The target was a DUF86 domain-containing protein from Planctomycetota, and the binder was a nanobody, a single antibody domain. Residues are numbered sequentially along each chain shown.

Target sequence: MQPETRKFLYDVFQACEGLLEFTEGKNLADYKAELLLRSGVERQLMIIGEALSQAEKIDSNISNTISNIRQIVNLRNVIVHGYSTIENETIWGILQEHVPKLHEQVKILLGK

Starting nanobody sequence: EVQLVESGGGLVQAGGSLRLSCVASGITLDSFGQAWYRQPPGNERDWVATILDERGTYADSVKGRFTVSRDNAKNTLYLQMNSLEPEDTATYYCWDLTDIIWGQGTLVTVSS

Here is the predicted structure of the unmutated complex.
């Protein structure tokens, strides 16, 4: 694995750690009520998408380990465009269903 | 070219059931996420349901009556609608979470 690829994957790993920390002890009602929490989550999801995009450009083989990599990268574009069609319930679902999987997959690639 | 084509709408009596289909081309529906929205006549588009991996989440107004599912082999998203009410009258649209593409929709009319 090239050093630059490893650096981007580390950025993804750290962002996943942040998301897990931000949401610890929280539920959907908290997420819907707390603007700061939503803003922090959106920022971390954008970081993840950008870092995975950069890592994939250098080493496309990471897609053999990271499932849904295209969808995760494209989620950044949905958030950035600000269409507001993505519901808080949907983002919360992504945090519950996809972030833990991504966190584990990136740990594997980093040899952690 | 990405396309989402909804079908299965029609006229149904209150208390009846319908199953909507959404066939995708140009993208592969997978475990990441898709959603159903609806637009009642003269109103804005409302979120109905989201499927992430195999887990469905629902708007309060349809919870317990509607079920979202996906058949990956057929590249098709489904919405099973039971116990239909006149308030469910709307044009129904499917949506992939990372692509901002809407189809023509499928009209559901629920009569008293």
């Amino acid at each position: 694995m090239q050093p630059e690829t490893r650096k981007f994957l580390y950025d993804v790993f750290q962002a996943c750690e942040g998301l897990l920390e931000f949401t610890e002890g929280k539920n959907l009602a908290d997420y819907k009520a707390e603007l700061l929490l939503r803003s922090g989550v959106e920022r971390q999801l954008m970081i993840i998408g950008e870092a995975l995009s950069q890592a994939e450009k250098i080493d496309s083989n990471i897609s053999n380990t990271i499932s849904n990599i295209r969808q995760i990268v494209n989620l950044r574009n949905v958030i950035v465009h600000g269409y507001s069609t993505i519901e808080n319930e949907t983002i919360w679902g992504i945090l519950q269903e996809h972030v833990p999987k991504l966190h584990e997959q990136v740990k594997i690639l980093l040899g952690k | 070219e990405v396309q989402l084509v909804e079908s299965g709408g029609g006229l149904v009596q209150a208390g009846g059931s319908l199953r909507l289909s959404c066939v995708a081309s140009g993208i592969t529906l997978d475990s990441f996420g898709q959603a159903w929205y609806r637009q009642p006549p003269g109103n804005e588009r409302d979120w109905v349901a989201t499927i992430l991996d195999e887990r469905g989440t629902y708007a309060d107004s349809v919870k317990g009556r509607f079920t979202v599912s996906r058949d990956n082999a057929k590249n098709t998203l489904y919405l099973q609608m039971n116990s239909l009410e006149p308030e469910d009258t709307a044009t129904y649209y499917c949506w992939d979470l990372t692509d901002i593409i809407w189809g023509q929709g499928t009209l559901v009319t629920v009569s008293s």

The structures and rankings reported here are computed predictions of binding, not laboratory measurements. Whether any of these designs binds in reality is unknown.

The site on the target was mostly helical. It combined greasy residues (L28, I72, V78, W92, I94) with polar and charged ones (Q71, N74, T90, E97, H98), along with a loop stretch containing I86 and E87. In the starting design, the binder's first CDR placed F32 against N68, Q71, I72 and H98 of the target. The second CDR set L52 against G93, I94 and E97, and its R55 formed a salt bridge with E97. The third CDR contributed L97, T98 and I100. Each mutant below was built on the best design so far and compared with it.

Mutant 1: L97→T

L97 sat in the third CDR of the binder, where its greasy side chain rested against T90 of the target. The replacement, threonine, is smaller and more polar. The mutant ranked lower than the starting design, which remained the best design so far. The model did not settle on a reliable placement for it, so its contacts could not be read. Lost greasy surface is a possible reason.

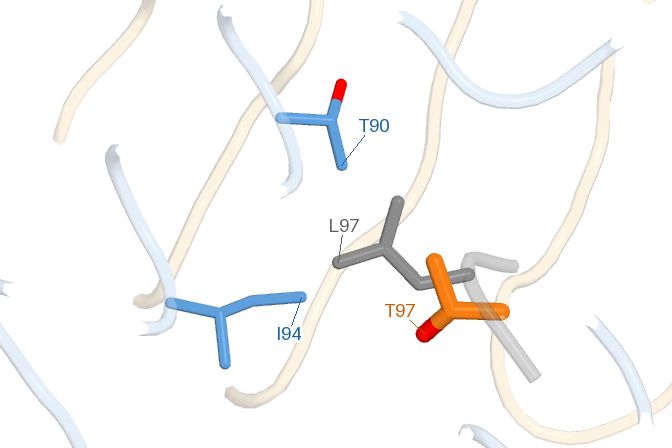
Close-up of L97→T, with the old side chain in gray, the new one in orange, and target residues T90 and I94 in blue. The close-ups each come from a single predicted structure, whose polar contacts are dashed; the text counts only contacts that most of the models share.

Mutant 2: L97→H

The same leucine, still in contact with the target's T90, was replaced by histidine, which keeps some bulk but brings a polar ring. This mutant was expected to be a weaker binder than the best design so far and was not carried forward. Its predicted placement was too uncertain to interpret contact by contact. Taken with the threonine mutant, the result suggests that a greasy side chain suited this position better than a polar one.

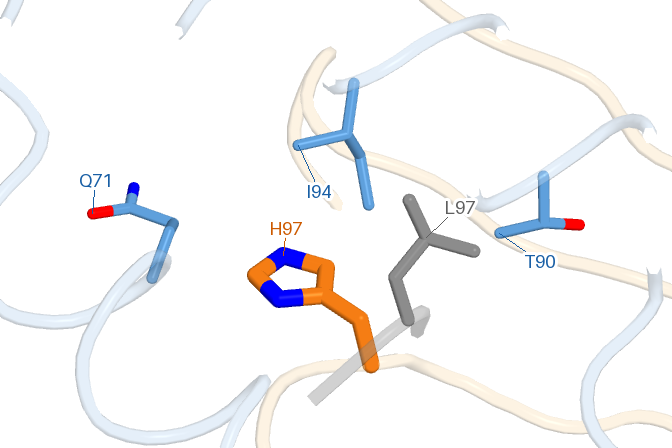
Close-up of L97→H beside target residues Q71, T90 and I94.

Mutant 3: F32→N

F32, in the first CDR, packed against N68, Q71, I72 and H98 of the target, and its backbone hydrogen-bonded to H98. Asparagine replaced the large aromatic side chain with a short polar one. The mutant ranked lower, leaving the best design so far unchanged. No dependable pose emerged from the model. The loss of aromatic, greasy bulk probably counted against it.

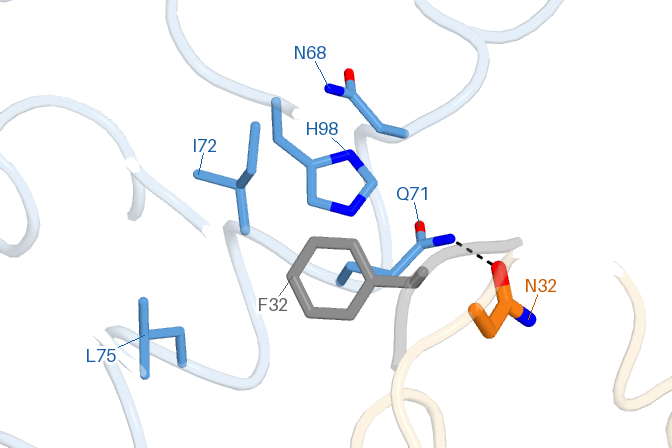
Close-up of F32→N, showing target residues N68, Q71, I72, L75 and H98.

Mutant 4: F32→Y

Tyrosine at position 32 was a much milder replacement, keeping the aromatic ring and adding a hydroxyl group. The phenylalanine it replaced touched the target's N68, Q71, I72 and H98. Even so, the mutant was predicted to bind more weakly than the best design so far, and it was set aside. The pose was again unreliable, so the cause is unclear; the added polar group may have been poorly accommodated.

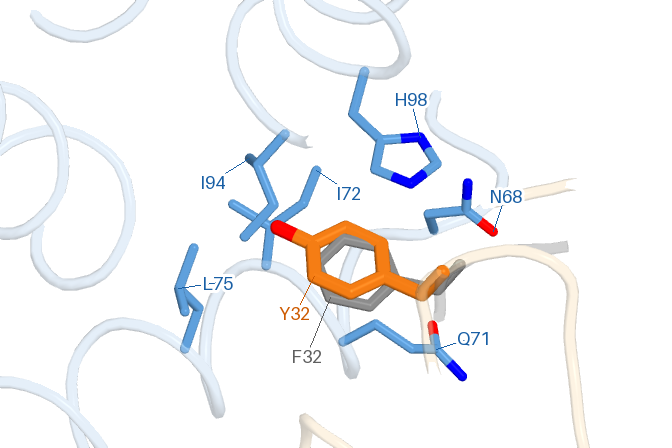
Close-up of F32→Y, with target residues N68, Q71, I72, L75, I94 and H98.

Mutant 5: F32→K

Lysine put a long, positively charged chain where F32 had packed on N68, Q71, I72 and H98 of the target. The best design so far kept its place, since this mutant ranked lower. The model offered no trustworthy arrangement of the new side chain. A charge in a spot previously filled by a greasy ring is a likely drawback.

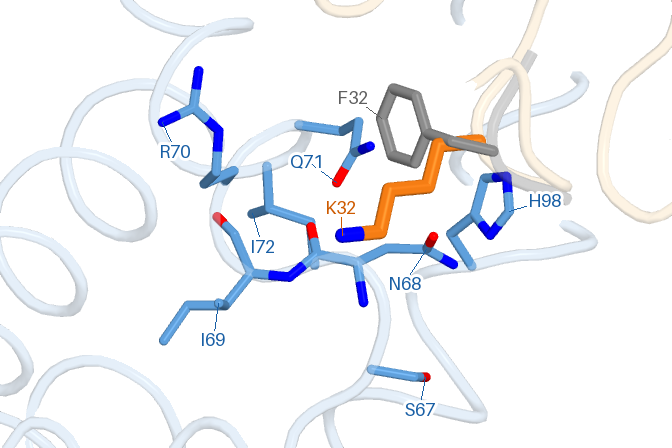
Close-up of F32→K laid onto the earlier design's pose, near target residues N68, Q71, I72 and H98.

Mutant 6: D53→G

D53, in the second CDR, carried a negative charge close to the target's E97, also negative, while forming a salt bridge with the target's K101. Glycine removed the side chain and both of these interactions. The mutant ranked higher and became the best design so far. G53 made only slight contact with E97. Elsewhere, I100 gained contact with V78 of the target, while L52 lost its contact with I94. Relief of the repulsion between like charges may have outweighed the lost salt bridge.

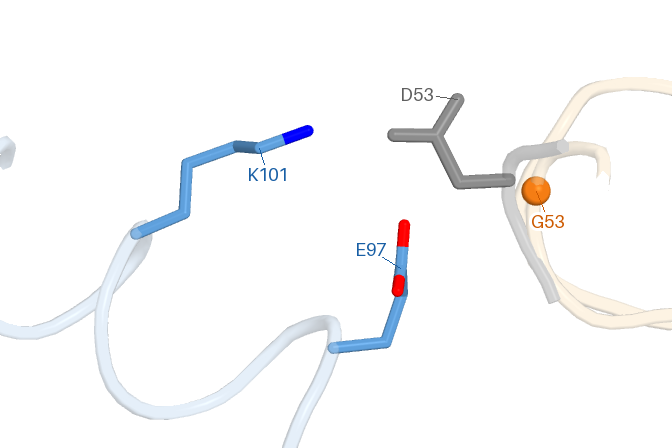
Close-up of D53→G near target residues E97 and K101.

Mutant 7: T57→Y

T57, toward the end of the second CDR, had no steady contact with the target. Tyrosine offered a much larger aromatic side chain with a polar tip. This mutant was expected to be a stronger binder than its parent, and it became the best design so far, now carrying both G53 and Y57. Y57 packed on G93 and hydrogen-bonded to E97 of the target. L52 regained I94, while I100 lost V78. The likely gain was new contact from a position that had contributed none.

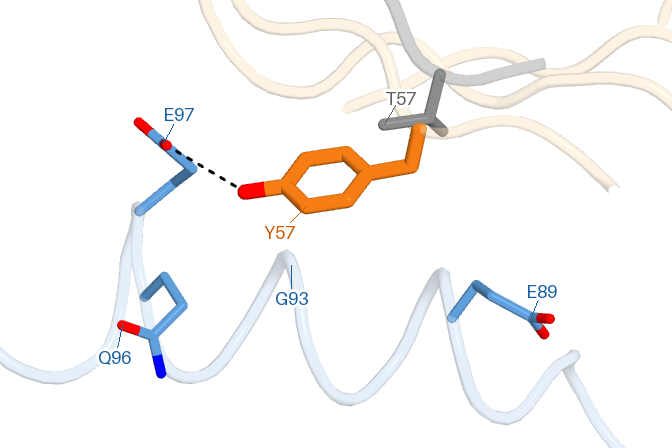
Close-up of T57→Y beside target residues E89, G93, Q96 and E97.

Mutant 8: F32→L

Leucine kept position 32 greasy but gave up the aromatic ring. In the parent, F32 packed on N68, Q71 and H98 of the target and hydrogen-bonded to H98 through its backbone. The mutant ranked lower, so phenylalanine stayed in the best design so far. L32 kept the backbone bond and touched Q71, I72, L75 and H98, but not N68. S31 and L97 also gained contacts, with Q71 and I94 respectively. The contact list does not account for the drop, though the smaller, non-aromatic side chain may have filled the site less well.

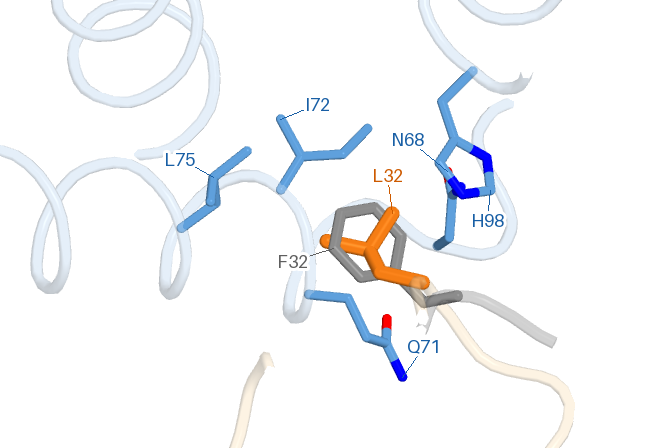
Close-up of F32→L, showing target residues N68, Q71, I72, L75 and H98.

Mutant 9: T98→Y

T98, in the third CDR, lay against Q71 and N74 of the target. Tyrosine greatly increased the side chain's size at this position. The result was a predicted weaker binder, and the best design so far was retained. Y98 touched the same two residues as T98 had, so the contacts do not explain the lower rank. Its extra bulk may have been hard to accommodate.

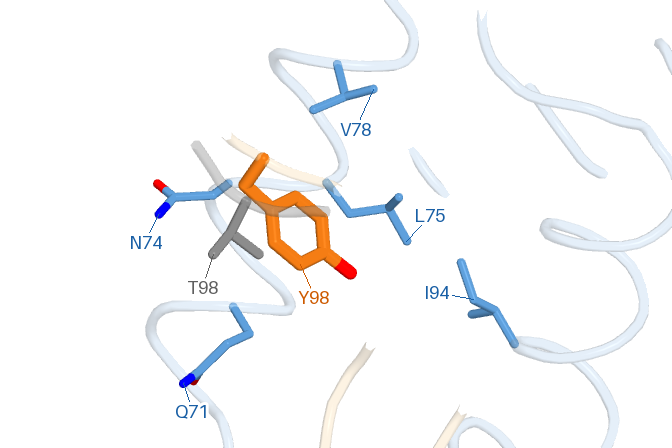
Close-up of T98→Y, with target residues Q71, N74, L75, V78 and I94.

Mutant 10: L52→F

L52, in the second CDR, packed on G93, I94 and E97 of the target. Phenylalanine replaced it with a larger, aromatic side chain. Despite reaching more of the target, the mutant ranked lower and was not kept. F52 held all three original contacts and added T90 and H98. More contacts therefore did not mean a better prediction here; the ring may simply have been too large for the space.

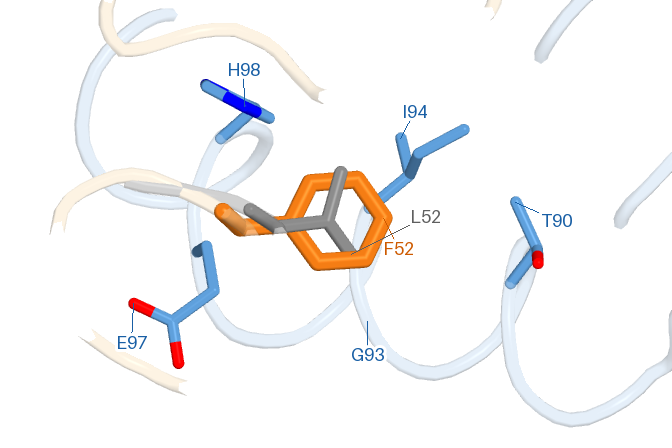
Close-up of L52→F beside target residues T90, G93, I94, E97 and H98.

Mutant 11: L52→V

Valine took the same position in the other direction, remaining greasy but becoming smaller than the leucine that touched G93, I94 and E97. This mutant ranked far higher than its parent and became the best design so far, now carrying V52, G53 and Y57. V52 kept G93 and E97 but not I94. Y57 gained contact with E89 and W92 of the target, while R55 lost its salt bridge with E97. A compact side chain at position 52 may have let Y57 settle more fully against the target, at a cost the prediction tolerated.

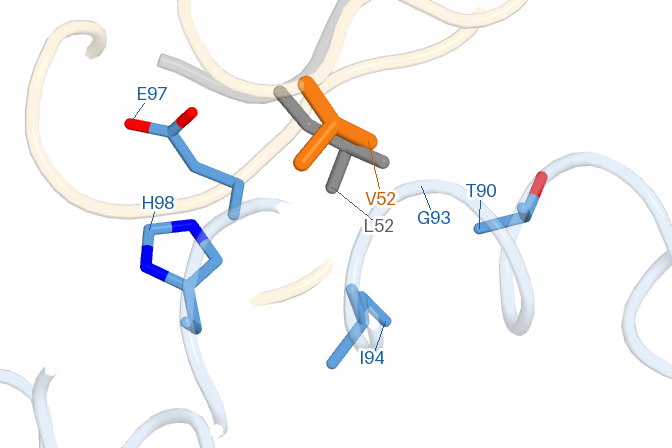
Close-up of L52→V, with target residues T90, G93, I94, E97 and H98.

Mutant 12: S31→A

S31, in the first CDR, hydrogen-bonded to N68 of the target through its backbone and also formed a hydrogen bond with Q71. Alanine removed the serine's hydroxyl group. The mutant ranked about level with its parent, and the best design so far was left as it was. A31 lost both hydrogen bonds and only grazed H98. Those bonds therefore seemed to add little to the predicted ranking.

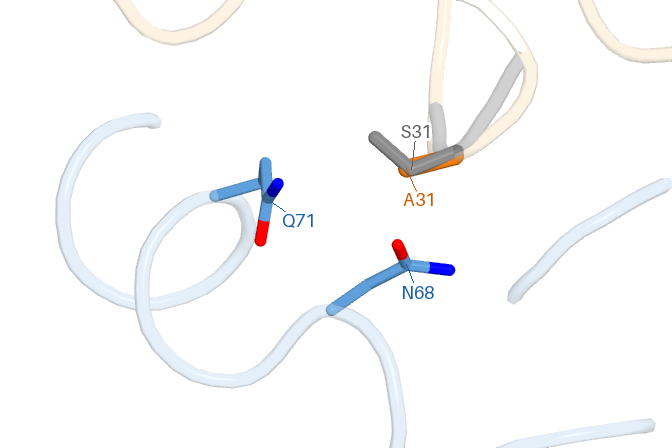
Close-up of S31→A near target residues N68 and Q71.

Mutant 13: F32→L

Leucine at position 32 was tried once more, this time alongside V52. F32 now packed on N68, Q71, I72, I94 and H98 of the target, with its backbone still bonded to H98. No clear difference in rank appeared, and phenylalanine was retained. L32 kept the backbone bond but touched only Q71 and H98, while S31 gained contact with Q71. In this background, a greasy side chain without a ring seemed adequate, although it had cost rank in the earlier one.

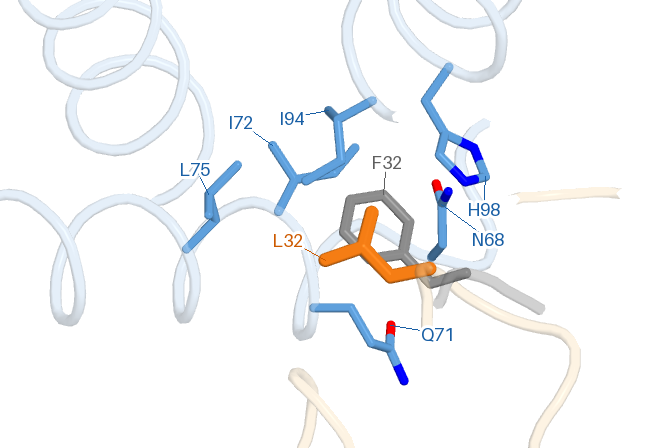
Close-up of F32→L in the V52 background, showing target residues N68, Q71, I72, L75, I94 and H98.

Mutant 14: Y57→G

Y57 now packed on L28, E89, W92 and G93 of the target. Glycine stripped away its entire side chain. The mutant ranked far lower, and the best design so far kept its tyrosine. G57 had no steady contact with the target. D30 gained a hydrogen bond to Q71, and V52 gained contact with T90 and I94, but these did not compensate. The loss of the large aromatic surface is the probable reason.

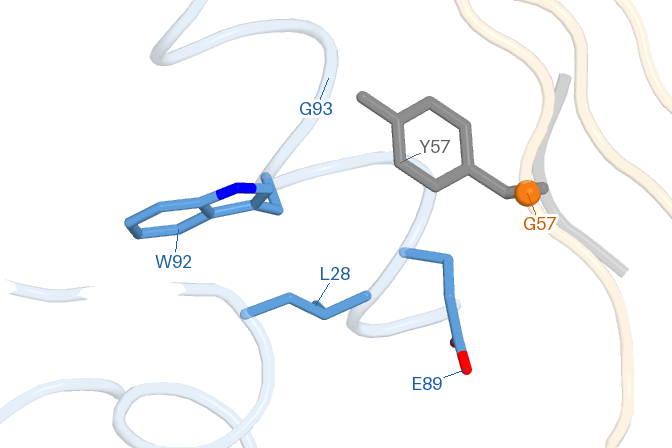
Close-up of Y57→G beside target residues L28, E89, W92 and G93.

Mutant 15: Y57→K

Lysine kept length at position 57 but exchanged the aromatic ring for a flexible, positively charged chain. The tyrosine had touched L28, E89, W92 and G93 of the target. This mutant was expected to be a far weaker binder and was discarded. K57 still reached L28 and E89 but lost W92 and G93, while V52 gained I94. A positive charge near the negative E89 was evidently not enough, which suggests that the aromatic ring itself mattered.

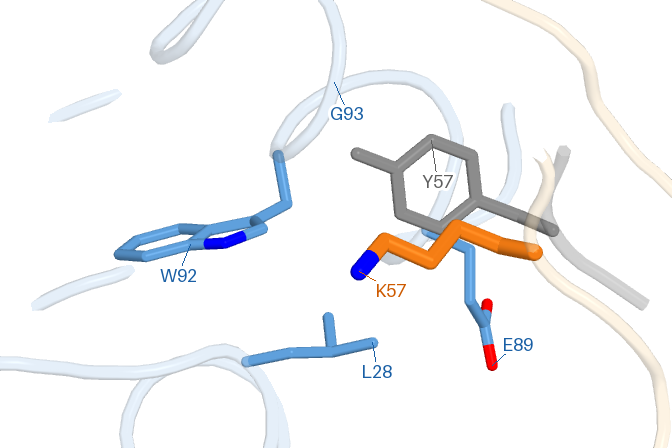
Close-up of Y57→K, with target residues L28, E89, W92 and G93.

Mutant 16: F32→Q

Glutamine placed a polar, uncharged side chain where F32 had packed on N68, Q71, I72, I94 and H98 of the target. It ranked below the best design so far, which did not change. Q32 made only marginal contact with Q71 and H98, and the backbone bond to H98 was gone. T98 also lost Q71, although V52 gained I94 and L97 gained N74. Weaker packing by a polar side chain probably contributed.

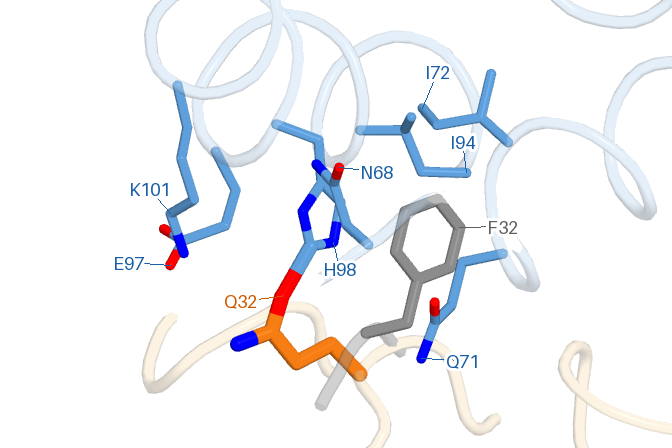
Close-up of F32→Q near target residues N68, Q71, I72, I94, E97, H98 and K101.

Mutant 17: F32→N

Asparagine returned to position 32, now in the V52 background, replacing the phenylalanine that touched N68, Q71, I72, I94 and H98. Predicted binding was weaker, and the mutant was not carried forward. This time the pose could be read: N32 packed only on Q71 and lacked the backbone bond to H98. V52 gained I94 and L97 gained N74. The short polar side chain likely left much of F32's greasy contact unreplaced.

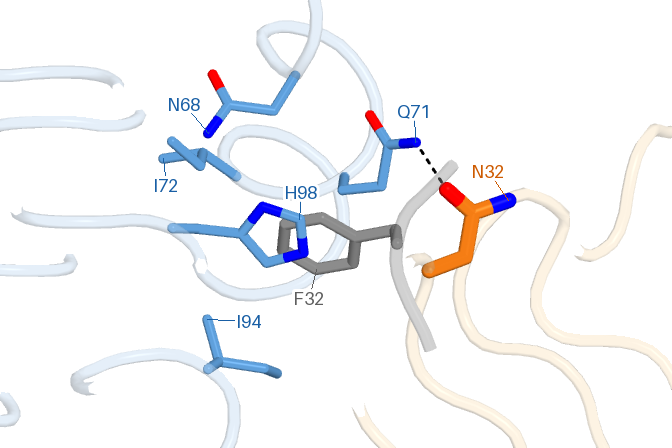
Close-up of F32→N in the V52 background, with target residues N68, Q71, I72, I94 and H98.

Mutant 18: D99→E

D99, in the third CDR, formed a salt bridge with R70 of the target. Glutamate kept the negative charge on a slightly longer side chain. The two designs ranked essentially alike, so aspartate remained in the best design so far. E99 preserved the salt bridge with R70, and the retained charge pairing fits the unchanged rank.

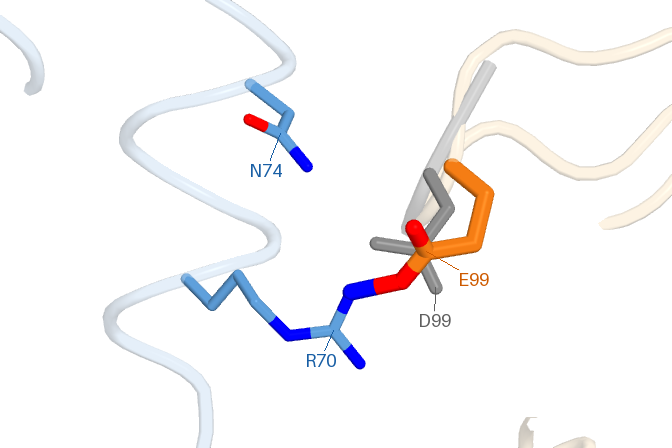
Close-up of D99→E, showing target residues R70 and N74.

Mutant 19: S31→F

Phenylalanine replaced the small S31, which hydrogen-bonded to N68 and Q71 of the target. The mutant ranked lower, and serine was kept. F31 formed a backbone hydrogen bond to H98 instead, while D30 gained one to Q71. Losing the serine's bonds is a poor explanation, because alanine lost them without a clear change in rank. The bulk of the new side chain is the likelier problem.

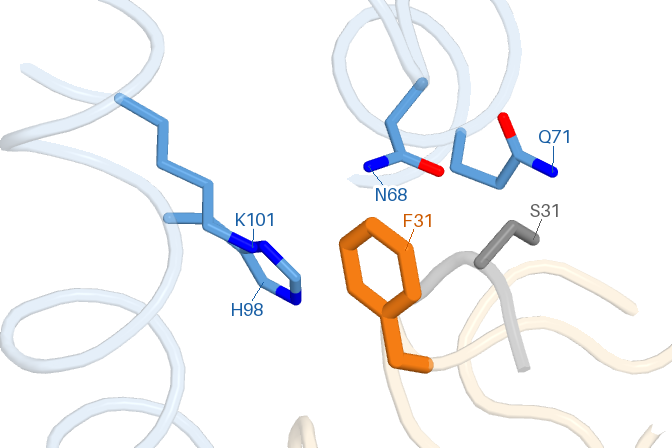
Close-up of S31→F beside target residues N68, Q71, H98 and K101.

The best design overall

The best design overall was the mutant that introduced L52→V on top of D53→G and T57→Y. It ranked far higher than the starting design, with a confidently predicted interface.

Final nanobody sequence: EVQLVESGGGLVQAGGSLRLSCVASGITLDSFGQAWYRQPPGNERDWVATIVGERGYYADSVKGRFTVSRDNAKNTLYLQMNSLEPEDTATYYCWDLTDIIWGQGTLVTVSS

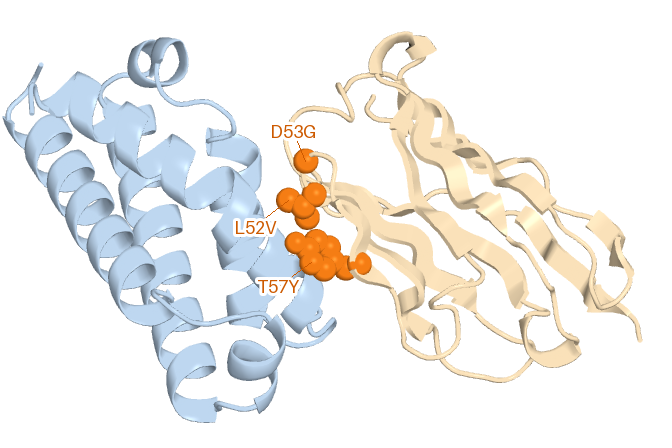
The whole final complex, with the target in pale blue, the binder in pale orange, and side chains that differ from the start shown as orange spheres.

What this target wants from a binder

The predictions favored a large aromatic side chain at position 57, against L28, E89, W92 and G93 of the target. Tyrosine ranked higher than threonine there, and both glycine and lysine cost a great deal. Beside it, position 52 favored a compact greasy residue: valine ranked far above leucine, while phenylalanine ranked lower despite touching more of the target.

Position 32 favored a greasy side chain against Q71 and H98. Polar or charged replacements ranked lower, as did tyrosine. Phenylalanine was the safest choice, though leucine matched it once V52 was present. Position 97 likewise favored leucine over threonine or histidine, although the uncertain poses of those mutants make the reason tentative.

At position 53, the predictions favored glycine over a negative charge close to E97. At position 99, a negative charge paired with R70 of the target, and either acidic residue served equally well; no uncharged residue was tried. Positions 31 and 98 were better left small, since a bulky aromatic ranked lower at each. T50, Y37, W47 and I100 also touched the target in the final model, but they were never varied, so their importance remains open.

The main things to avoid were polar replacements at the greasy contacts, excess bulk at positions 31, 52 and 98, and negative charge beside E97. A longer contact list was not, by itself, a sign of a better design.